# A minibinder at the peptide groove of a PDZ domain

A phenylalanine on the rim of the target's groove was the landmark of this site, touched by both a helix and the tail of the binder. The target was a PDZ domain-containing protein from Bilateria, and the binder was a helical miniprotein of 78 residues.

Target sequence: CINLNLKKTDPYNWFCGPGSHMCKSISLERGPDGLGFSIVGGFGSPHGDLPIYVKTVFSKGAAAEDGRLKRGDQVIAVNSQSLEGVTHEEAVCILKKTKGTVTLTVLS

Starting binder sequence: PSLRELFRRLMAADREARRLGGEAARPTYRIITDILDEMMELILTGEDEDEENNPPAFMAELKAYMARVMRAVGRSYQ

Here is the predicted structure of the unmutated complex.
Amino acid sequence: CINLNLKKTDPYNWFCGPGSHMCKSISLERGPDGLGFSIVGGFGSPHGDLPIYVKTVFSKGAAAEDGRLKRGDQVIAVNSQSLEGVTHEEAVCILKKTKGTVTLTVLS
Amino acid sequence: PSLRELFRRLMAADREARRLGGEAARPTYRIITDILDEMMELILTGEDEDEENNPPAFMAELKAYMARVMRAVGRSYQ
């Protein structure tokens, strides 16, 4: 990852305001099997201009052990950094920069 | 399916997606991401780790190919 300055203000509070229905804050501890999910999407993706979302939660890894993350969940922030408008590669870079506890704000 | 069979399917789908290009390849990209996830599950669980059938050199080639395809189709394992 090259130095990415992708922050948007008010990352996840306006996703959880009036009219929002399934906003979750999920904290995962990265282990030897990783976080244990795959993502697709992002602006300019081969799948179209899509939000970042969880495609698969694998049977091994932090996400499966925690149990709250589901396929189809939209990842709207990582450690308070908004993923609004990011490309797929930018989202990957943001996730790769995290260490230890990773807090995902998701919209189910 | 075994990792060898999924690898063959992945290579065929990748070739088809490259042939189609652009928006026409989008359904094939979905197939590719499904194949990649199935392969990843087998690798993580160890269910298809027969060294005689899947020697280390084969596994290295398979993982390198998977990584290249994952980048091309915008699917990433975390």

All structures and outcomes here were computed by comparing predicted complexes, and none was measured.

In the starting model, the binder's tail, Ser76 to Gln78, lay in the groove as a short strand and paired with the backbone of the target's Leu35, Phe37 and Ile39. The binder's second helix ran alongside, from the target's Pro46 and His47, past Lys55, to the landmark Phe58. Each step below was compared with the parent sequence, meaning the best design up to that point.

## The second helix and the rim of the groove

Step 1 combined Tyr29Glu and Asp37Glu, and as a result much predicted affinity was lost. In the parent sequence, Tyr29 rested against the target's Pro46, while Asp37 formed a salt bridge with the target's Lys55, hydrogen-bonded to its Ser38 and Thr56, and touched its Phe58. The variant could not be placed reliably, so its contacts were unknown. Losing the ring or lengthening the acidic side chain could each have been responsible.

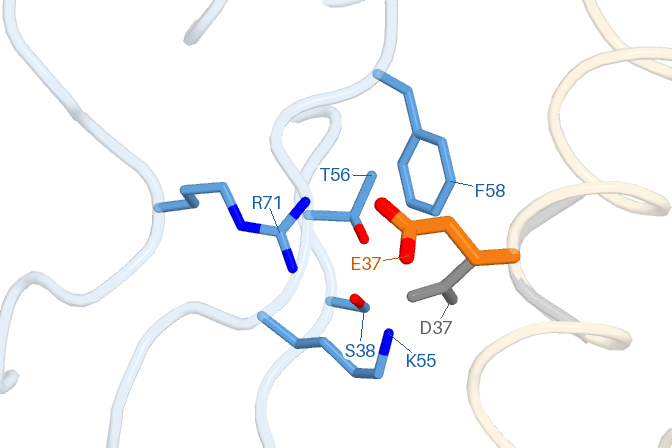
Asp37Glu laid onto the parent's pose, with the old side chain in gray, the new one in orange, and the target's Ser38, Lys55, Thr56, Phe58 and Arg71 in blue. In every panel, a dashed line is a polar contact in that particular model; the text follows the consensus of the predictions, so the two can differ.

Step 2, Glu41Arg with Leu44Phe, left predicted affinity greatly diminished versus the parent sequence. The binder's Glu41 had hydrogen-bonded to the side chain and backbone of the target's Ser59, and Leu44, a helical turn further on, had leaned on the target's Phe58 and Lys60. No dependable complex emerged. Arginine cannot accept hydrogen bonds as a carboxylate does, and phenylalanine needs more room than leucine, but the two effects were not separated.

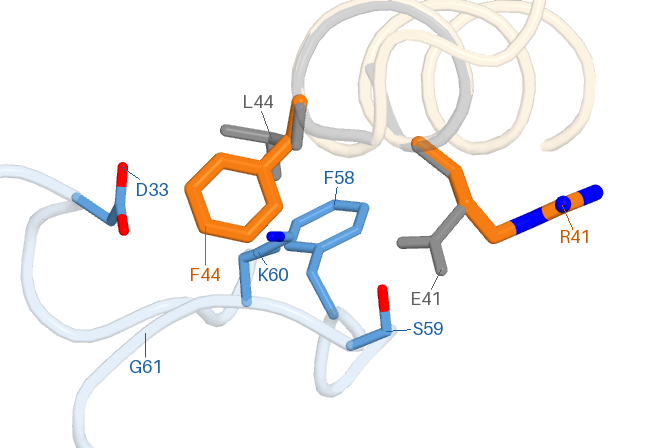
Leu44Phe and Glu41Arg laid onto the parent's pose, beside the target's Asp33, Phe58, Ser59, Lys60 and Gly61.

Step 3 paired Tyr29Val with Glu41Ser, which seemed to strongly disfavor the modelled complex relative to the parent sequence. Both mutations shortened side chains that had reached the target, one at its Pro46 and the other at its Phe58 and Ser59. The helix may have lost support at both ends, although the variant's position was too uncertain to show this.

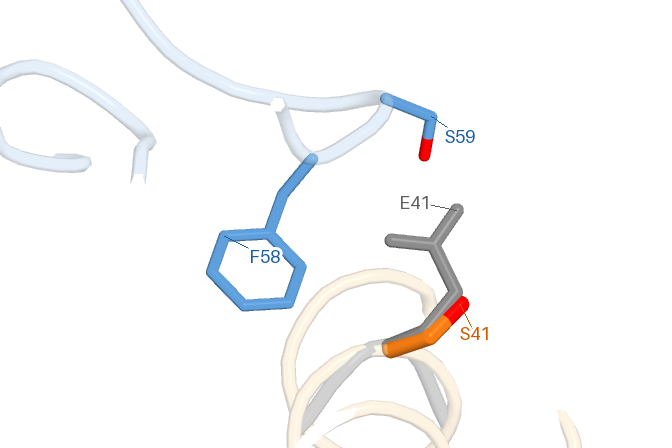
Glu41Ser laid onto the parent's pose, with the target's Phe58 and Ser59.

Step 4 made the Thr33Gln and Arg71Val variant, which was predicted to bind far worse. The binder's Thr33 had sat against the target's Lys55, whereas Arg71, on the third helix, had only grazed the target's Glu89. The prediction did not settle on a binding mode. Glutamine may have been too long for its space, or valine, a poor helix former, may have unsettled the third helix.

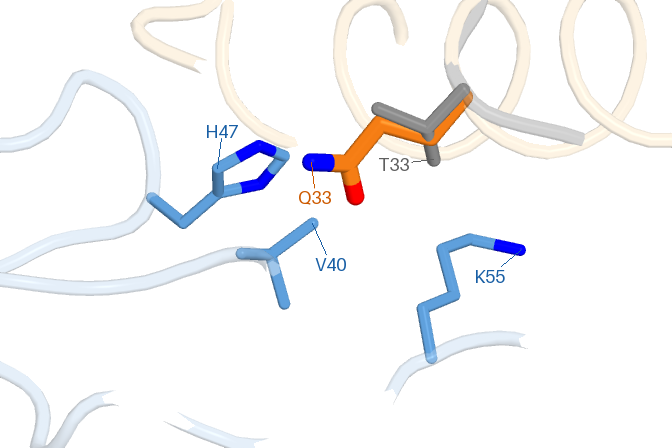
Thr33Gln laid onto the parent's pose, near the target's Val40, His47 and Lys55.

Step 5 introduced Asp37Ala and Ala67Glu, resulting in a large loss of computed affinity. Alanine could not supply the aspartate's polar bonds to the target's Ser38, Lys55 and Thr56, and no credible docking remained. The binder's Ala67 had made no lasting contact with the target, so position 37 was the likelier cause, though an indirect effect of the new glutamate was not excluded.

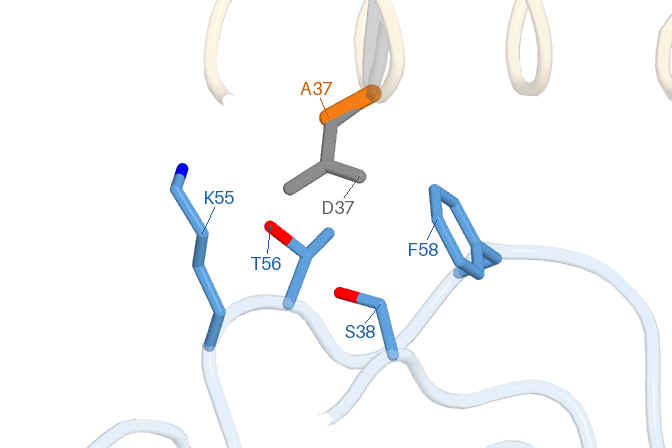
Asp37Ala laid onto the parent's pose, facing the target's Ser38, Lys55, Thr56 and Phe58.

Step 6, Asp37Ser alone, left predicted affinity far below that of the parent sequence. Serine can hydrogen-bond, but it is shorter than aspartate and has no charge to pair with the target's Lys55. The binder no longer had a well-defined placement, suggesting that the starting interface relied heavily on this carboxylate.

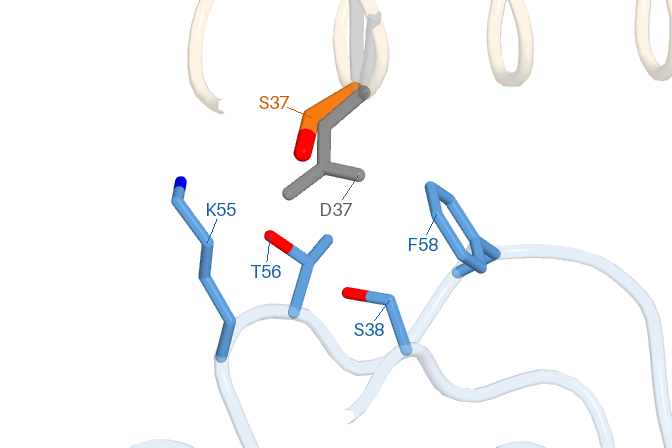
Asp37Ser laid onto the parent's pose, with the target's Ser38, Lys55, Thr56 and Phe58.

Step 7 brought in Glu41Gln and Leu44Glu, which appeared to make complex formation much less favorable in the model. The first mutation removed the charge facing the target's Ser59, and the second put a charge where leucine had covered the target's Phe58. A carboxylate is plausibly a poor neighbor for that ring, even with the target's Lys60 nearby, but there was no trustworthy structure to confirm it.

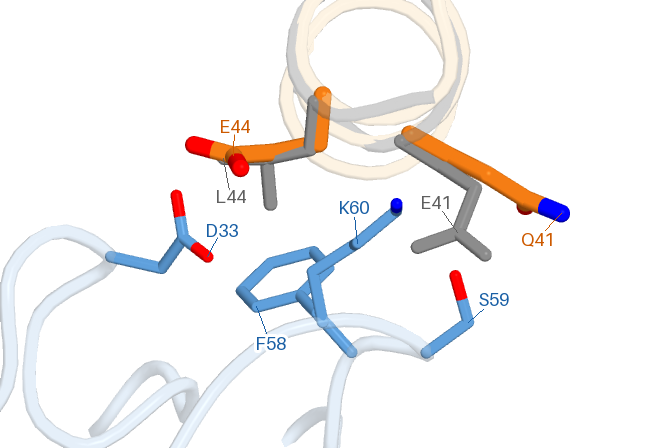
Leu44Glu and Glu41Gln laid onto the parent's pose, near the target's Asp33, Phe58, Ser59 and Lys60.

Step 8 gave the Asp37Ser and Val73Ile variant, and the prediction was much weaker binding. Val73, on the binder's third helix, had hydrogen-bonded to the target's His47 through its backbone, an interaction that a larger side chain would not directly strengthen. As in step 6, the complex was poorly defined, so isoleucine evidently did not make up for the missing aspartate.

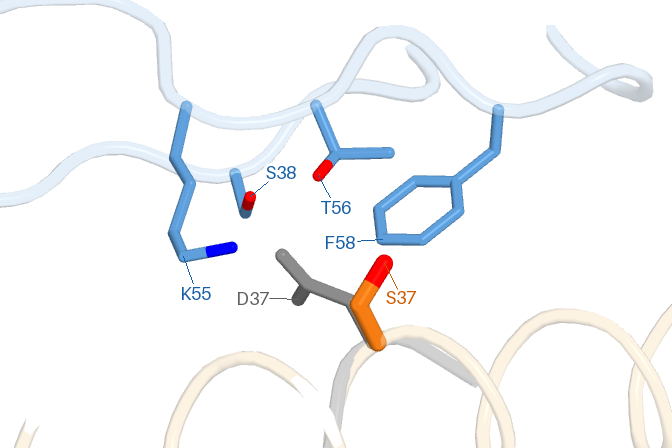
Asp37Ser from the double mutant laid onto the parent's pose, beside the target's Ser38, Lys55, Thr56 and Phe58.

## The methionines of the second helix

Step 9 was Met39Leu, and predicted affinity was lost as a result. Neither residue at this binder position kept up any contact with the target, so the contacts did not explain the result. A change in the binder's own packing was one possibility.

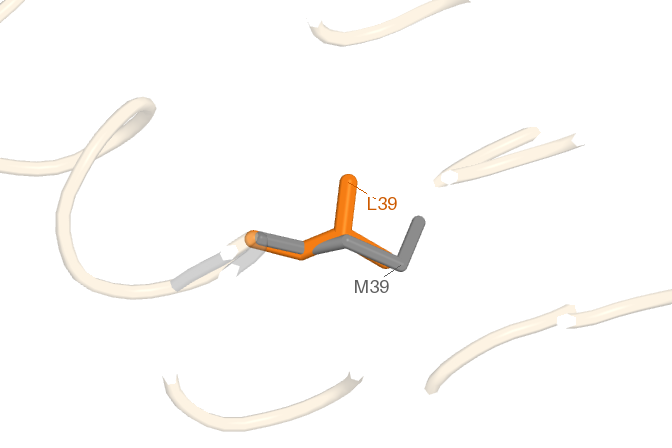
Met39Leu, with no target residue close enough to be drawn.

Step 10, Met40Ile, left computed affinity diminished versus the parent sequence. Isoleucine still touched the target's Phe58, as methionine had. Elsewhere, however, the binder's Asp37 lost its hydrogen bond to the target's Ser38, and the binder's Leu44 came away from the target's Lys60. The stiffer, β-branched side chain may have shifted how the helix sat.

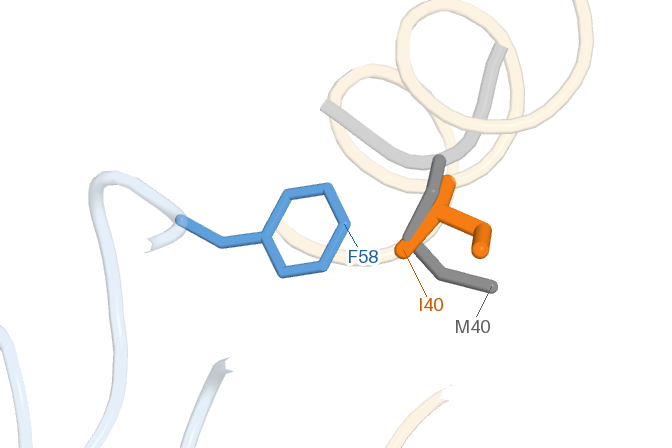
Met40Ile next to the target's Phe58.

## The loop before the terminal strand

Step 11 introduced Arg75Pro, which seemed to strongly disfavor the predicted complex relative to the parent sequence, still the starting design. Arg75 had lain against the target's Val40, just before the binder's strand. With proline there, no convincing arrangement was found. Proline restricts the backbone and lacks an amide hydrogen, so it may have hindered the tail's entry into the groove.

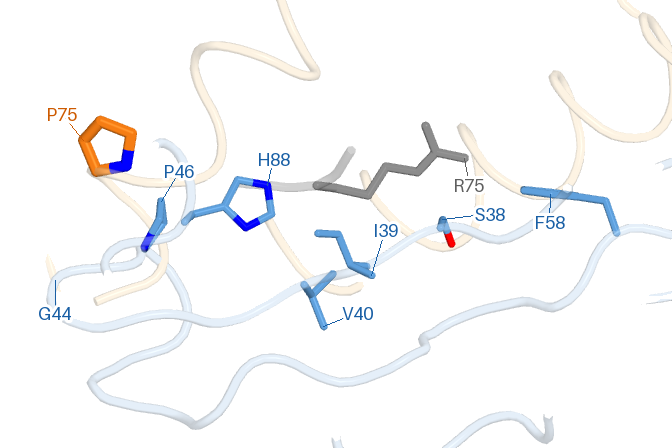
Arg75Pro laid onto the parent's pose, among the target's Ser38, Ile39, Val40, Gly44, Pro46, Phe58 and His88.

Step 12 made the Thr33Ser and Arg75Phe variant, which was predicted to bind better. The binder's Ser33 kept threonine's contact with the target's Lys55. Phe75 spread across the target's Ser38, Val40 and Lys55, where arginine had met only Val40, and the binder's Gln78 gained contact with the target's Ile39. A flat, neutral ring probably suited this surface better than a positive charge near a lysine, although neither mutation was tested alone. Both were carried into the new parent sequence.

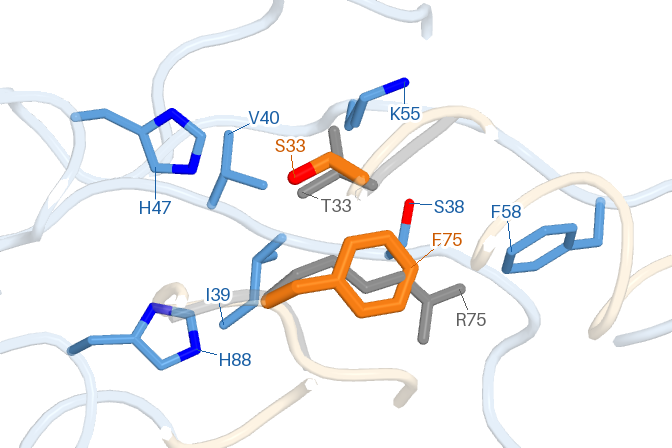
Arg75Phe and Thr33Ser with the target's Ser38, Ile39, Val40, His47, Lys55, Phe58 and His88.

Step 13 was Phe75Tyr, and the result was a large gain in predicted affinity. The ring stayed on the target's Ser38 and Val40 but no longer packed against its Lys55, so these contacts did not account for the gain. The added hydroxyl may have suited the partly polar surroundings. Tyr75 joined the parent sequence.

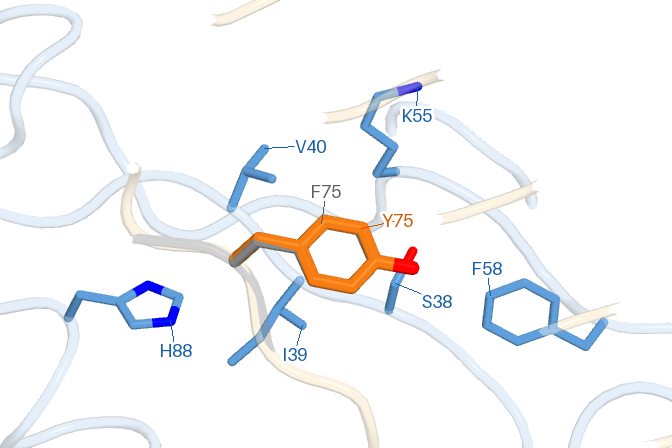
Phe75Tyr with the target's Ser38, Ile39, Val40, Lys55, Phe58 and His88.

## The helix face opposite the target's His47 and Lys55

Step 14, Arg30Tyr, retained about the predicted affinity of the parent sequence. Arginine had only brushed the target's His47, whereas tyrosine lay against it and hydrogen-bonded to its backbone. The binder's Tyr29 and Val73 also made new contacts with that histidine, while its Asp37 stopped packing against the target's Lys55. These changes may have offset one another, and the parent sequence stayed as it was.

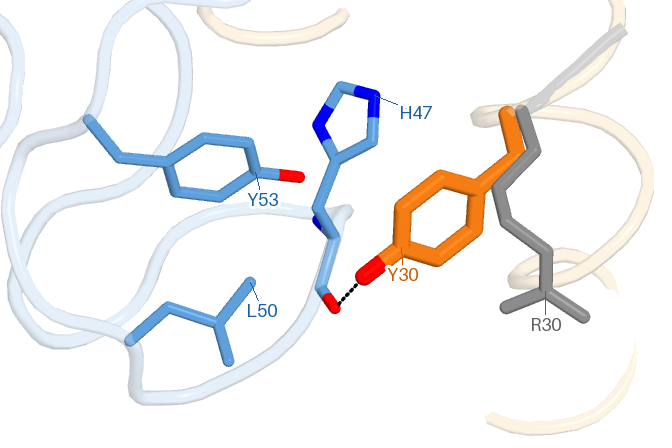
Arg30Tyr beside the target's His47, Leu50 and Tyr53.

Step 15 combined Arg30Tyr with Asp37Ser, which seemed to favor the modelled complex relative to the parent sequence. The binder's Tyr29, Tyr30 and Val73 engaged the target's His47 as in step 14, and its Ser33 now hydrogen-bonded to the histidine too. Ser37 held on to the target's Thr56 but gave up the aspartate's contacts with Ser38, Lys55 and Phe58. The binder's Gln78 also lost touch with the target's Ile39.

Since Arg30Tyr alone had been neutral, Asp37Ser made the difference here, despite its heavy cost in steps 6 and 8. A plausible reading was that Tyr30, Ser33 and Tyr75 now supported the interface enough to spare the carboxylate, while a smaller residue let the helix settle toward the histidine. Both mutations entered the parent sequence.

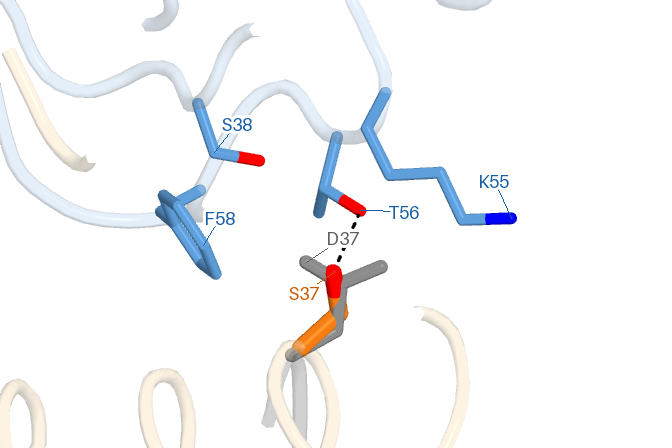
Asp37Ser facing the target's Ser38, Lys55, Thr56 and Phe58.

Step 16 produced the Tyr30Phe and Asp34Ser variant, which was expected to bind about as well as the parent sequence. Phe30 kept the ring contact with the target's His47 but lost the hydrogen bond to its backbone. Ser34 replaced a salt bridge to the target's Lys55 with a hydrogen bond, and the binder's Ser37 gained contact with the target's Phe58. Neither the hydroxyl nor the charge appeared essential in this combination, and the mutations were not carried forward.

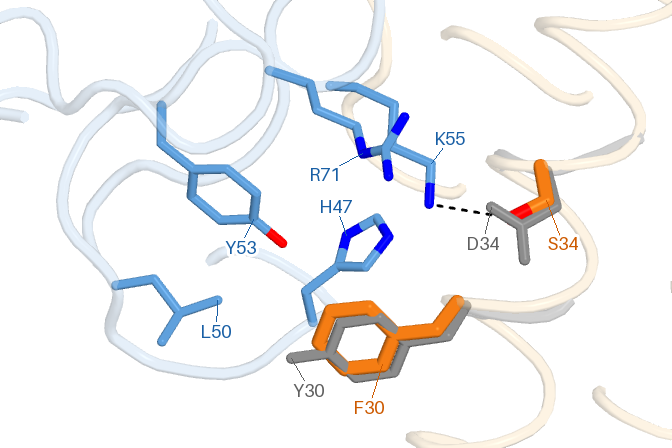
Tyr30Phe and Asp34Ser with the target's His47, Leu50, Tyr53, Lys55 and Arg71.

Step 17 paired Tyr30Lys with Met40Leu, and predicted affinity was neither appreciably gained nor lost. Lys30 gave up the tyrosine's hold on the target's His47 and brought a like charge near its Lys55. The binder's Tyr29 and Val73 also lost contacts with the histidine. Leu40 lay on the target's Phe58 as methionine had, perhaps tolerated because it lacks isoleucine's β-branch. The contacts did not explain why the losses cost so little, and the parent sequence was kept.

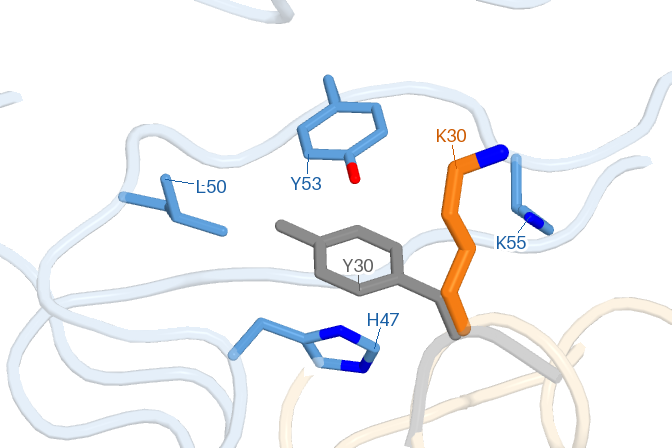
Tyr30Lys near the target's His47, Leu50, Tyr53 and Lys55.

## The whole interface

The best design came from step 15 and carried Arg30Tyr, Thr33Ser, Asp37Ser and Arg75Tyr.

Final binder sequence: PSLRELFRRLMAADREARRLGGEAARPTYYIISDILSEMMELILTGEDEDEENNPPAFMAELKAYMARVMRAVGYSYQ

It was predicted to bind far better than the starting design, with a confidently modelled interface. In this complex, the binder's Tyr75 hydrogen-bonded to the target's Ser38 and lay against its Val40 and Lys55, and the binder's Thr45 reached the target's Lys60.

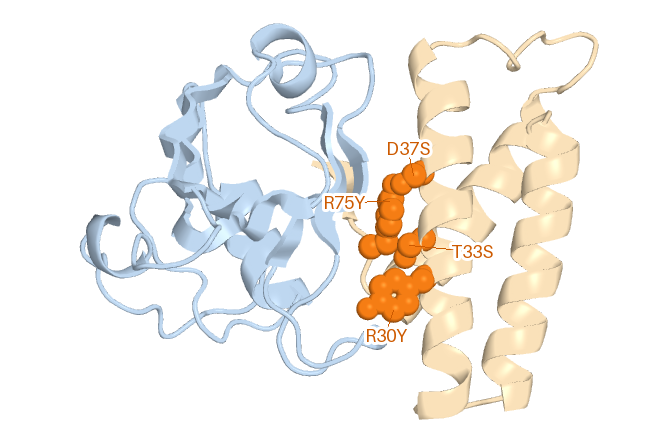
The whole final complex, with the target in pale blue, the binder in pale orange, and the side chains that differ from the start as orange spheres.

## What the target wanted from a binder

The predictions favored an aromatic residue at binder position 75, over the target's Ser38 and Val40, with tyrosine well ahead of phenylalanine. Next to it, the binder's Ser76 to Gln78 paired with the groove through their backbone. That strand was never mutated, so its side-chain preferences remained unknown.

On the second helix, the favored design covered the target's Phe58 with hydrophobic Met40 and Leu44, and offered Glu41 to the target's Ser59. It surrounded the target's His47 with Tyr29, Tyr30, a small polar Ser33 and, from the third helix, Val73. Binder positions 30 and 34 were fairly tolerant in the combinations tried. Position 37 depended on context: aspartate was favored in the starting design, and serine once Tyr30, Ser33 and Tyr75 were present.

The predictions argued against proline at binder position 75, isoleucine at 40 and leucine at 39. Replacing Tyr29, Glu41 or Leu44, or placing glutamine at 33 or glutamate or alanine at 37, also looked risky, although that evidence came only from paired mutations of the starting design.